Sequence changes in a minibinder designed against a bacterial surface-adhesin protein E-like domain-containing protein

Target sequence: MLKYMVPVMFSTLLFCNAAWAEWILVGGTHKYDGYVDVATVGPTGKTVTLWTLKDFKVDRQIPQGTYRSVRIKKQIDCLAHKSRPLQTKYYATQMGKGRPLQSGKGTREWSRVTPGSDGEAELKIACKNV

Starting design, a 70-residue minibinder: LHELLQQLQQELQYLSDNFNNNDDDKKSKEKKKKKKKLAKKVKAVAAAAGDDDEDERLFAYSMLQEIKQQ

Backbone model:
Amino acid sequence: MLKYMVPVMFSTLLFCNAAWAEWILVGGTHKYDGYVDVATVGPTGKTVTLWTLKDFKVDRQIPQGTYRSVRIKKQIDCLAHKSRPLQTKYYATQMGKGRPLQSGKGTREWSRVTPGSDGEAELKIACKNV
Amino acid sequence: LHELLQQLQQELQYLSDNFNNNDDDKKSKEKKKKKKKLAKKVKAVAAAAGDDDEDERLFAYSMLQEIKQQ
């Protein structure tokens, strides 16, 4: 009966959905695993936006400190097969938890999505219903 | 690399601390020259980032935008 000697109430955790994320593994390299937050996929006019995540296998450095994961908000043009980053957030934690230690901006320029890349996996998810 | 980004961030801070926007023509031209040189260095770091280093490339891009705002 050791399982019942810790009176931990999980019911509060079940209702903690203010920052609910649904990270789905979609790719990666030897440096990171790549995810898409499928709860954030949304049409914006003729494009789609979503949050993506790189969960690094080792710590990385920026001047503001050591980070282990980064979230990147991307805009996808499903017809043109292009994407651009809109925001970045750098986290000291794995899986983009807590407060970011630094935020960055995206680009105004669009980039071609390379076949076989993480970007293509992200685009396929973003454009699934387009 | 991250060491290069730290050096470049320190150069940006020095430029912000030691040059004013309401100064004589000589100092204004010197600041513009230093901004261009710094922007070239940051662009080189961004160009050196590989396909799997999007996080470092985007950080360098944010620095370029900060340089333009001076």

All structures and binding outcomes described here are computational predictions, and none comes from an experiment.

Round 1 applies Gln9Glu + Asp55Met + Glu56Asp + Ser62Met to the starting design. Binder Gln9, in helix 1, rests on target Pro63. In helix 3, Asp55 lies against target Phe56 and Tyr67, pairs with Arg60 and hydrogen-bonds to Tyr67 and, through backbone, Tyr90. Binder Glu56 also pairs with target Arg60, and Ser62 bonds to the backbone of target Lys105. Computed binding goes down. No reliable complex emerges, and several lost polar contacts could share the blame.

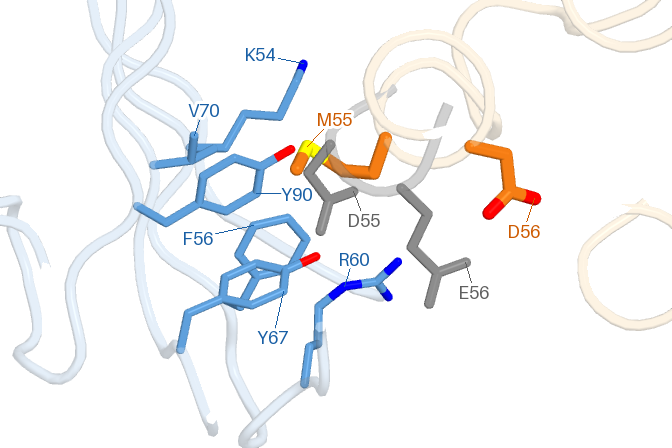
Asp55Met and Glu56Asp near target Phe56, Arg60 and Tyr67, with old side chains gray, new ones orange and target residues blue. Each close-up shows one of several predicted models, with close polar atoms joined by dashes; the text counts only contacts that most of the models share.

Round 2 makes Asp55Glu alone, at the residue bridging to target Arg60. The change is predicted to weaken binding, and the pose becomes uncertain. Since the charge is retained, the extra methylene probably fits poorly beside the target's aromatic rings.

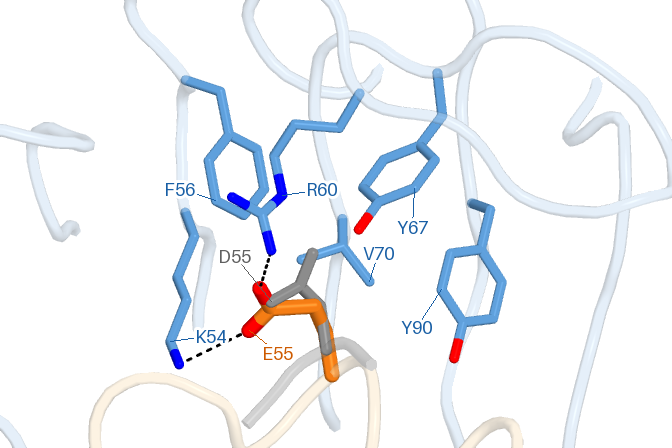
Asp55Glu with target Phe56, Arg60, Tyr67 and Tyr90.

Round 3 tests Leu5Ile in helix 1, where the leucine only grazes target Pro63. Predicted affinity decreases. Isoleucine makes no lasting target contact, and its β-branching may suit the helix less well.

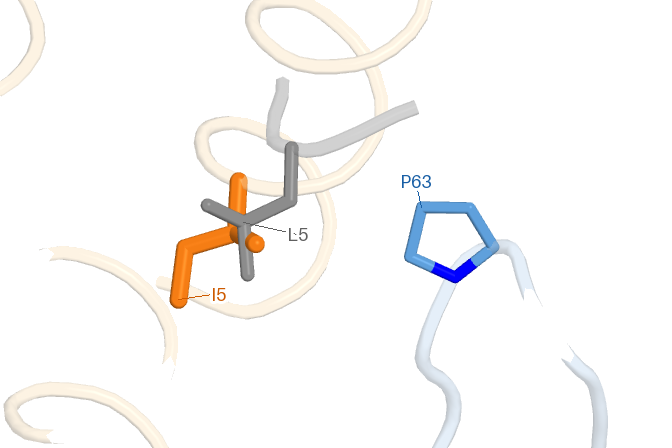
Leu5Ile beside target Pro63.

Round 4 introduces Gln9Trp, replacing the glutamine that rests on target Pro63. This is predicted to improve binding, and the variant becomes the current lead. Tryptophan meets the same proline, probably offering its ring a broader nonpolar face.

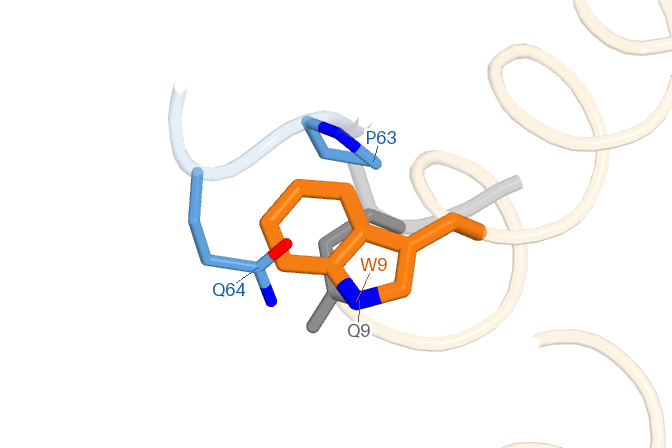
Gln9Trp with target Pro63 and Gln64.

Round 5 combines Asp55Pro + Leu58Ala in helix 3. The aspartate bonds to target Arg60 and Tyr67, while the leucine touches target Ile72, Pro85 and Thr88. Computed binding goes up, and both changes are kept. Pro55 gives up the side-chain bonds but nestles against target Phe56, Tyr67 and Val70, retaining the backbone bond to Tyr90. Binder Glu56 now bonds to target Tyr67, and Ala58 touches only target Thr88. Proline suits the first turn of a helix and may fill this nonpolar patch well, although neither change is isolated.

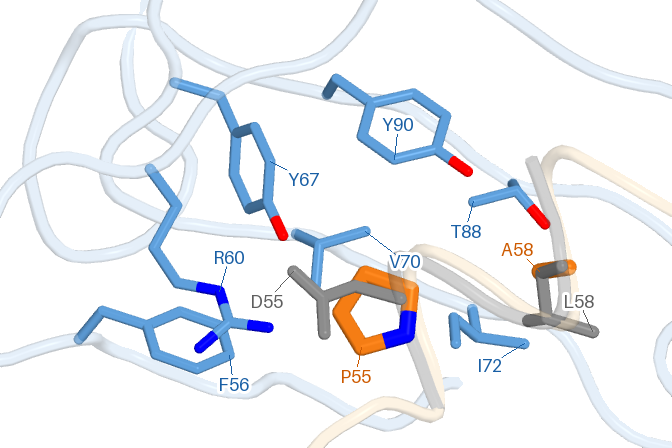
Asp55Pro and Leu58Ala among target Phe56, Tyr67, Val70, Ile72 and Thr88.

Round 6 tries His2Glu + Gln69Asp. The histidine, in helix 1, lies against target Gln61, and the glutamine, in helix 3, just reaches target Lys105. Predicted affinity is essentially unchanged, so the current lead stays. Glu2 adds a bond to the backbone of target Gln61, and Asp69 forms a salt bridge with target Lys105. Such peripheral bonds may gain little over contact with water.

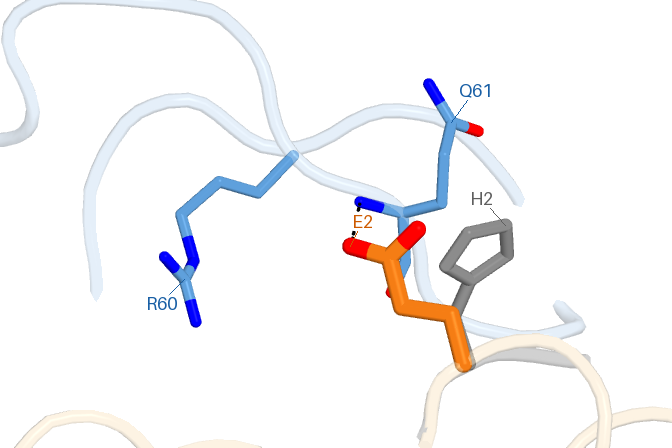
His2Glu near target Arg60 and Gln61.

Round 7 pairs His2Glu + Phe59Tyr. Binder His2 touches target Gln61, while Phe59, in helix 3, sits among target Ile62, Pro63, Gln64 and Tyr90. Computed binding holds about level, and the pair is dropped. Tyr59 preserves the ring's contacts and bonds to target Gln64, and Glu2 again bonds to target Gln61. Binder Asp52 loses contacts with target Lys31 and Arg60, possibly offsetting these gains.

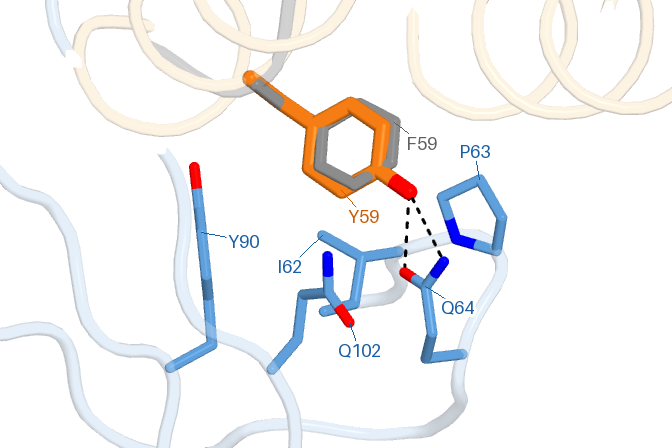
Phe59Tyr with target Ile62, Pro63, Gln64 and Tyr90.

Round 8 makes His2Leu + Pro55Leu, replacing the residues against target Gln61 and the target's Phe56, Tyr67 and Val70 patch, respectively. The pair is predicted to impair binding severely. No dependable pose is found. Leucine may be too bulky at binder position 55, though His2Leu could contribute.

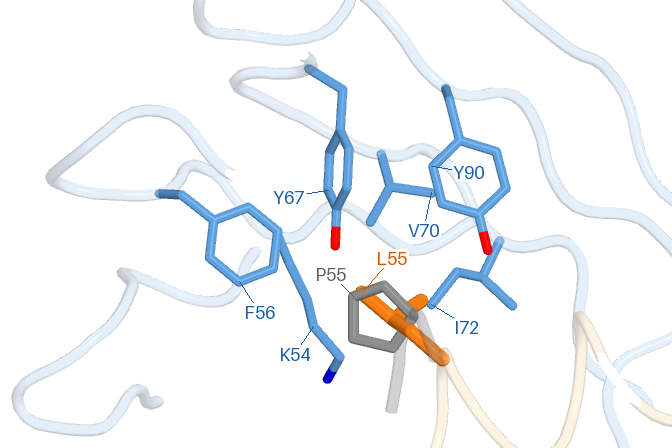
Pro55Leu among target Phe56, Tyr67, Val70 and Tyr90.

Round 9 tests Pro55Met alone, at that same patch. Predicted affinity decreases sharply, and the binder has no well-defined placement. Hydrophobicity seems insufficient here, with the site apparently requiring a compact residue.

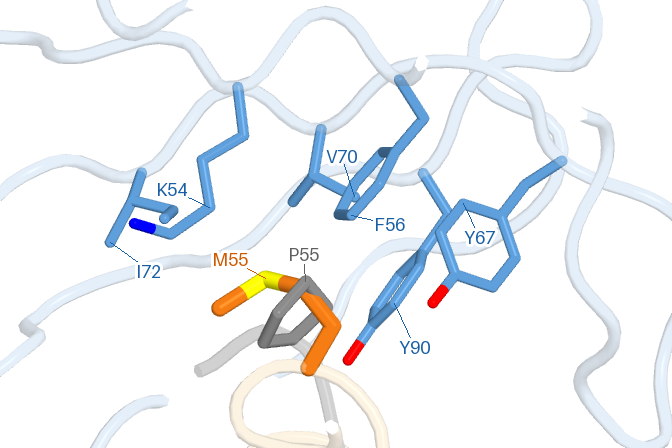
Pro55Met among target Phe56, Tyr67, Val70 and Tyr90.

Round 10 applies Asp51Glu + Pro55Asp + Tyr61Phe + Ser62Thr. Binder Asp51, in a loop, skims target Tyr32, Lys54 and Ser117, and Pro55 occupies its patch. In helix 3, Tyr61 touches target Pro85 and Thr107, and Ser62 touches target Gly104 and Lys105. The set is predicted to weaken binding. Yet Glu51 bonds to target Thr114 and Ser117, Asp55 regains target Arg60, and Phe61 keeps its predecessor's contacts. Thr62 retains the backbone bond to target Lys105 but no longer packs against it, and binder contacts with target Lys31 and Gln61 disappear. Losing proline's rigidity is one possible cause among several.

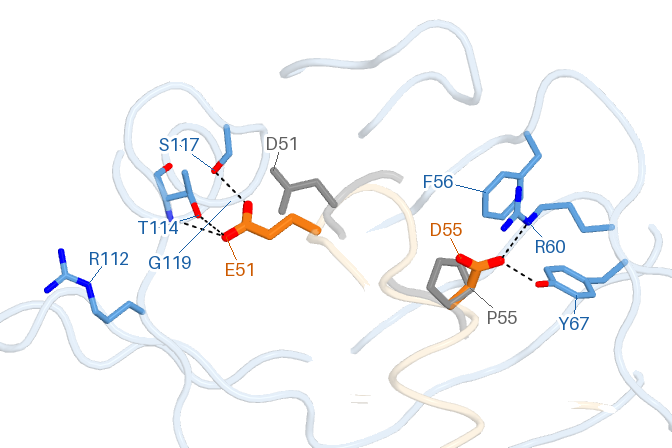
Pro55Asp and Asp51Glu near target Phe56, Arg60, Tyr67, Thr114 and Ser117.

Round 11 makes Lys43Arg in helix 2, where the lysine has no persistent target partner. Computed binding hardly moves, and the change is set aside. Arginine reaches target Glu109, but this salt bridge, probably exposed, appears to add little.

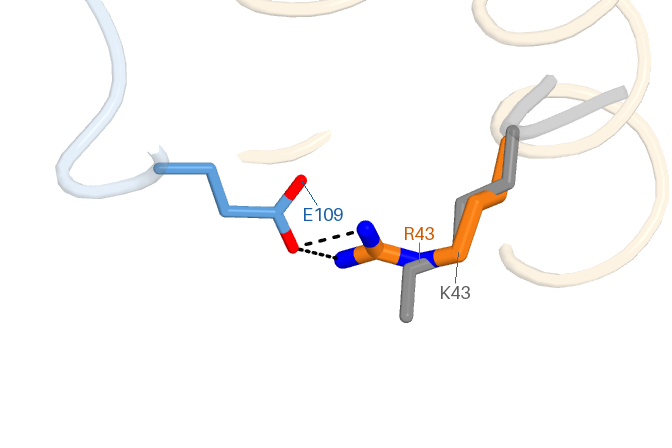
Lys43Arg beside target Glu109.

Round 12 combines Lys43Arg + Glu56Met + Phe59Tyr + Lys68Gln. Neither binder lysine holds the target, Glu56 bonds to target Arg60 and Tyr67, and Phe59 lies between target Ile62 and Tyr90. Predicted affinity increases, making this variant the current lead. Arg43 pairs with target Glu109 and Tyr59 bonds to target Gln64, whereas Met56 and Gln68 have no stable partners. Binder Asp51 also gains target Thr114, and Pro55 gains target Lys54. Since Lys43Arg and Phe59Tyr showed no benefit earlier, the other changes or the combination may matter, but the contacts do not settle this.

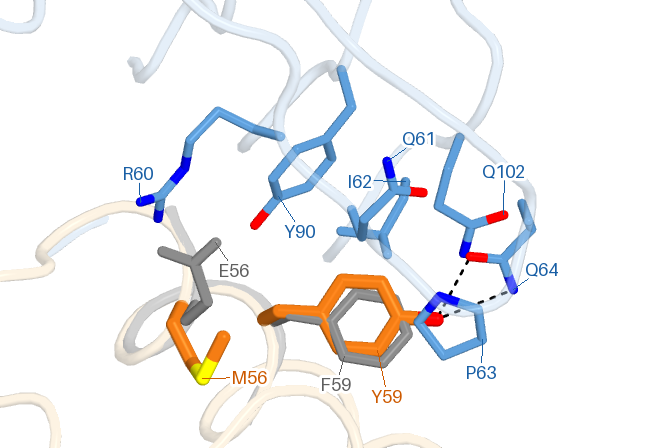
Phe59Tyr and Glu56Met near target Arg60, Ile62, Gln64 and Tyr90.

Round 13 tries Asp51Pro + Asp53Tyr + Tyr59Ala + Tyr61Val. The binder's loop aspartates engage target Thr114 and Arg60, respectively. Tyr59 contacts target Ile62, Pro63, Gln64 and Tyr90, and Tyr61 contacts target Pro85 and Thr107. Computed binding goes down steeply, with no trustworthy pose. Removing the well-surrounded ring at binder position 59 is a plausible cause, as is losing the loop's polar bonds.

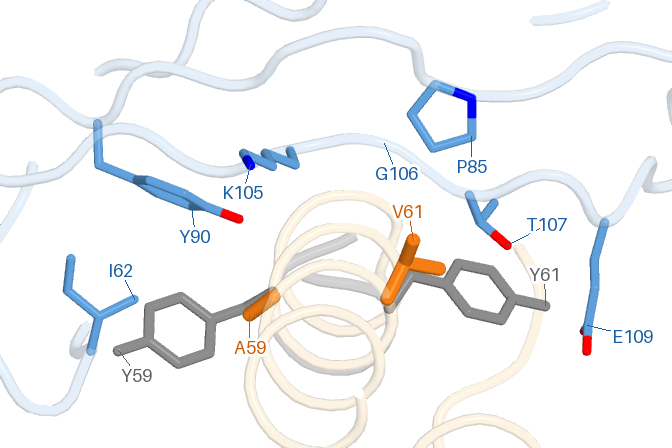
Tyr59Ala and Tyr61Val, superimposed on the earlier design's pose, near target Ile62, Pro85, Tyr90 and Thr107.

Round 14 introduces His2Glu + Gln6Leu + Tyr61Leu + Gln69Asp. In helix 1, His2 touches target Gln61 and Ile62, and Gln6 touches target Pro63. In helix 3, Tyr61 rests on target Pro85 and Thr107, and Gln69 bonds to target Lys105. The combination is predicted to strengthen binding, and all four changes carry forward. Glu2 and Asp69 repeat their round 6 bonds, Leu6 lies on target Pro63, and Leu61 keeps only target Thr107. That earlier pair was neutral, so the leucines are the likelier contributors, with Leu6 perhaps extending the nonpolar cover over the target's proline.

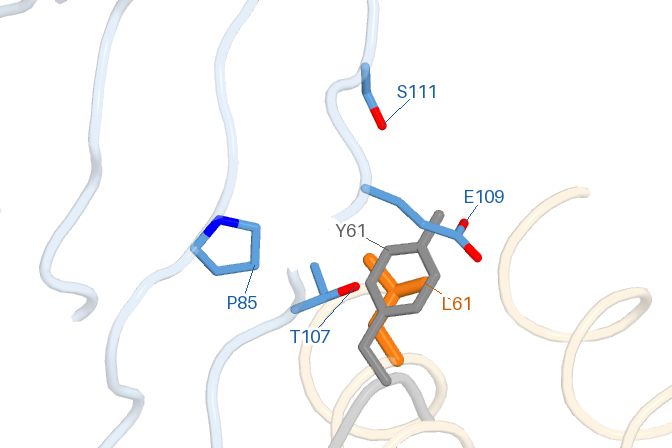
Tyr61Leu near target Pro85 and Thr107.

Round 15 applies Leu5Val + Arg43Phe + Arg57Pro + Asp69Glu. Binder Leu5 and Arg57 lightly brush target Pro63 and Ser111, respectively, while Arg43 and Asp69 form salt bridges with target Glu109 and Lys105. The set is predicted to impair binding greatly, and the complex cannot be placed with confidence. A proline further into helix 3 may distort it, although the lost arginine bridge and another β-branched residue at position 5 are also suspects.

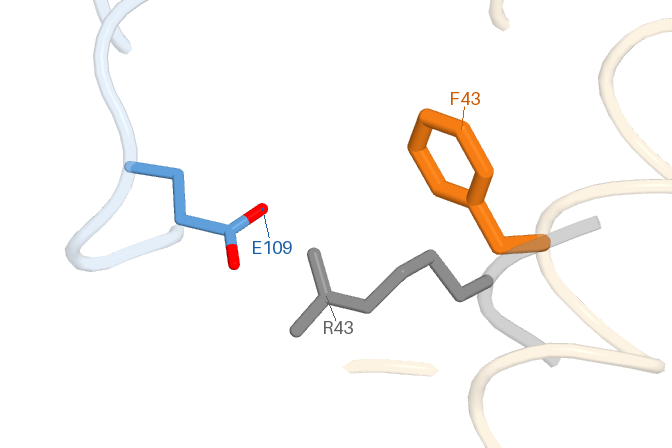
Arg43Phe beside target Glu109.

Round 16 tests Ile67Ala in helix 3, at a residue with no regular target contact. Predicted affinity decreases. Alanine likewise stays clear of the target, while binder Arg57 and Gln65 gain contacts with target Ser111 and Gly106. The interface does not explain the loss, which may reflect poorer packing within the binder.

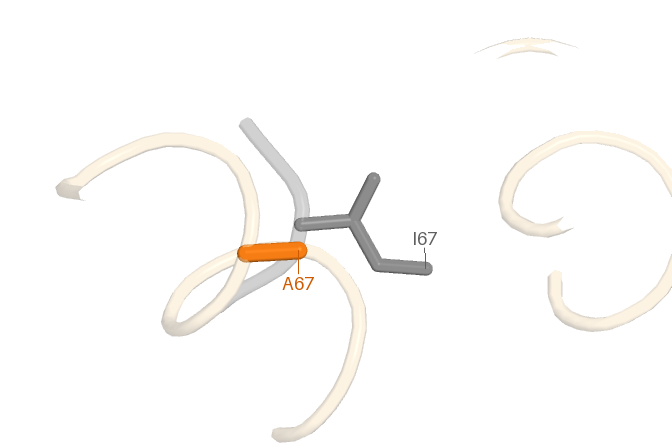
Ile67Ala, with no target residue near enough to show.

Round 17 makes Asp24Pro + Ile67Ala, in a binder loop and helix 3, where neither residue engages the target. Computed binding goes down. The replacements make no lasting contact either, and Ile67Ala could account for the decline without the proline.

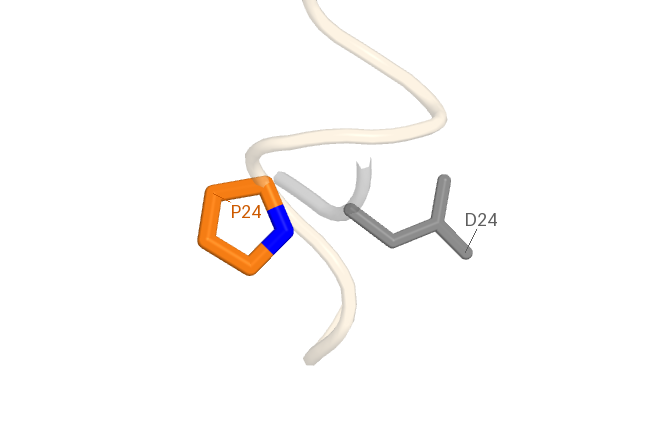
Asp24Pro, with the old binder superimposed on the new pose and no target residue nearby.

Round 18 combines Glu2Thr + Pro55Arg. Binder Glu2 bonds to target Gln61, and Pro55 fits against target Lys54, Phe56, Tyr67 and Val70. The pair is predicted to weaken binding considerably. The binder adopts a different pose, with Thr2 against target Gln64 and Arg55 holding no partner. A long cation probably suits neither the confined patch nor the nearby target Lys54 and Arg60.

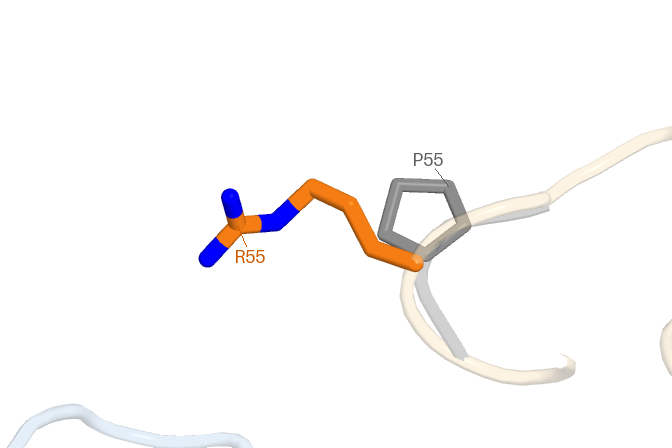
Pro55Arg, with the old binder superimposed on the new pose and no target residue nearby.

The best design overall comes from round 14 and accumulates the changes of rounds 4, 5, 12 and 14. Its interface is confidently modelled, and its predicted binding is far stronger than that of the starting design.

Final sequence: LEELLLQLWQELQYLSDNFNNNDDDKKSKEKKKKKKKLAKKVRAVAAAAGDDDEPMRAYALSMLQEIQDQ

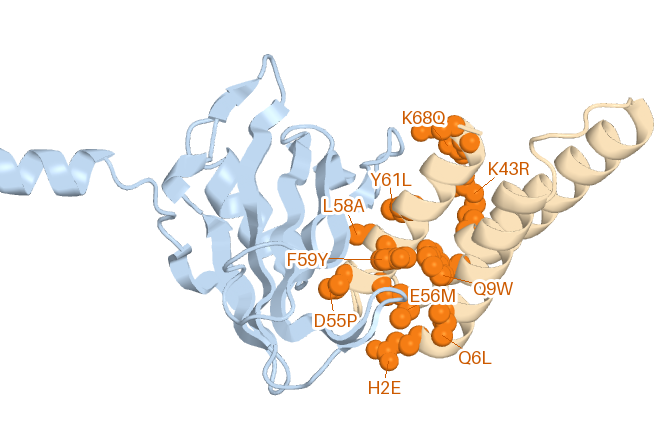
The final complex, with the target pale blue, the binder pale orange and side chains differing from the start as orange spheres.

Against this target, the predictions favor a compact residue at binder position 55, with proline the apparent best fit to target Phe56, Tyr67 and Val70. They favor keeping an aromatic ring at binder position 59, between target Ile62 and Tyr90, and covering target Pro63 with nonpolar side chains, namely Trp9 and probably Leu6. Binder Leu61 and the small Ser62 continue the interface along target Gly104 to Thr107. Binder Asp53 and Glu54 supply negative charge for target Arg60, Lys54 and Lys74 throughout the successive leads, whereas added polar bonds from binder positions 2, 43 and 69 bring little predicted gain without other changes.

The predictions argue most consistently against larger side chains at binder position 55, whether acidic, basic or hydrophobic. They also disfavor β-branching at binder position 5, trimming binder Ile67 to alanine and, less certainly, placing proline beyond the start of helix 3.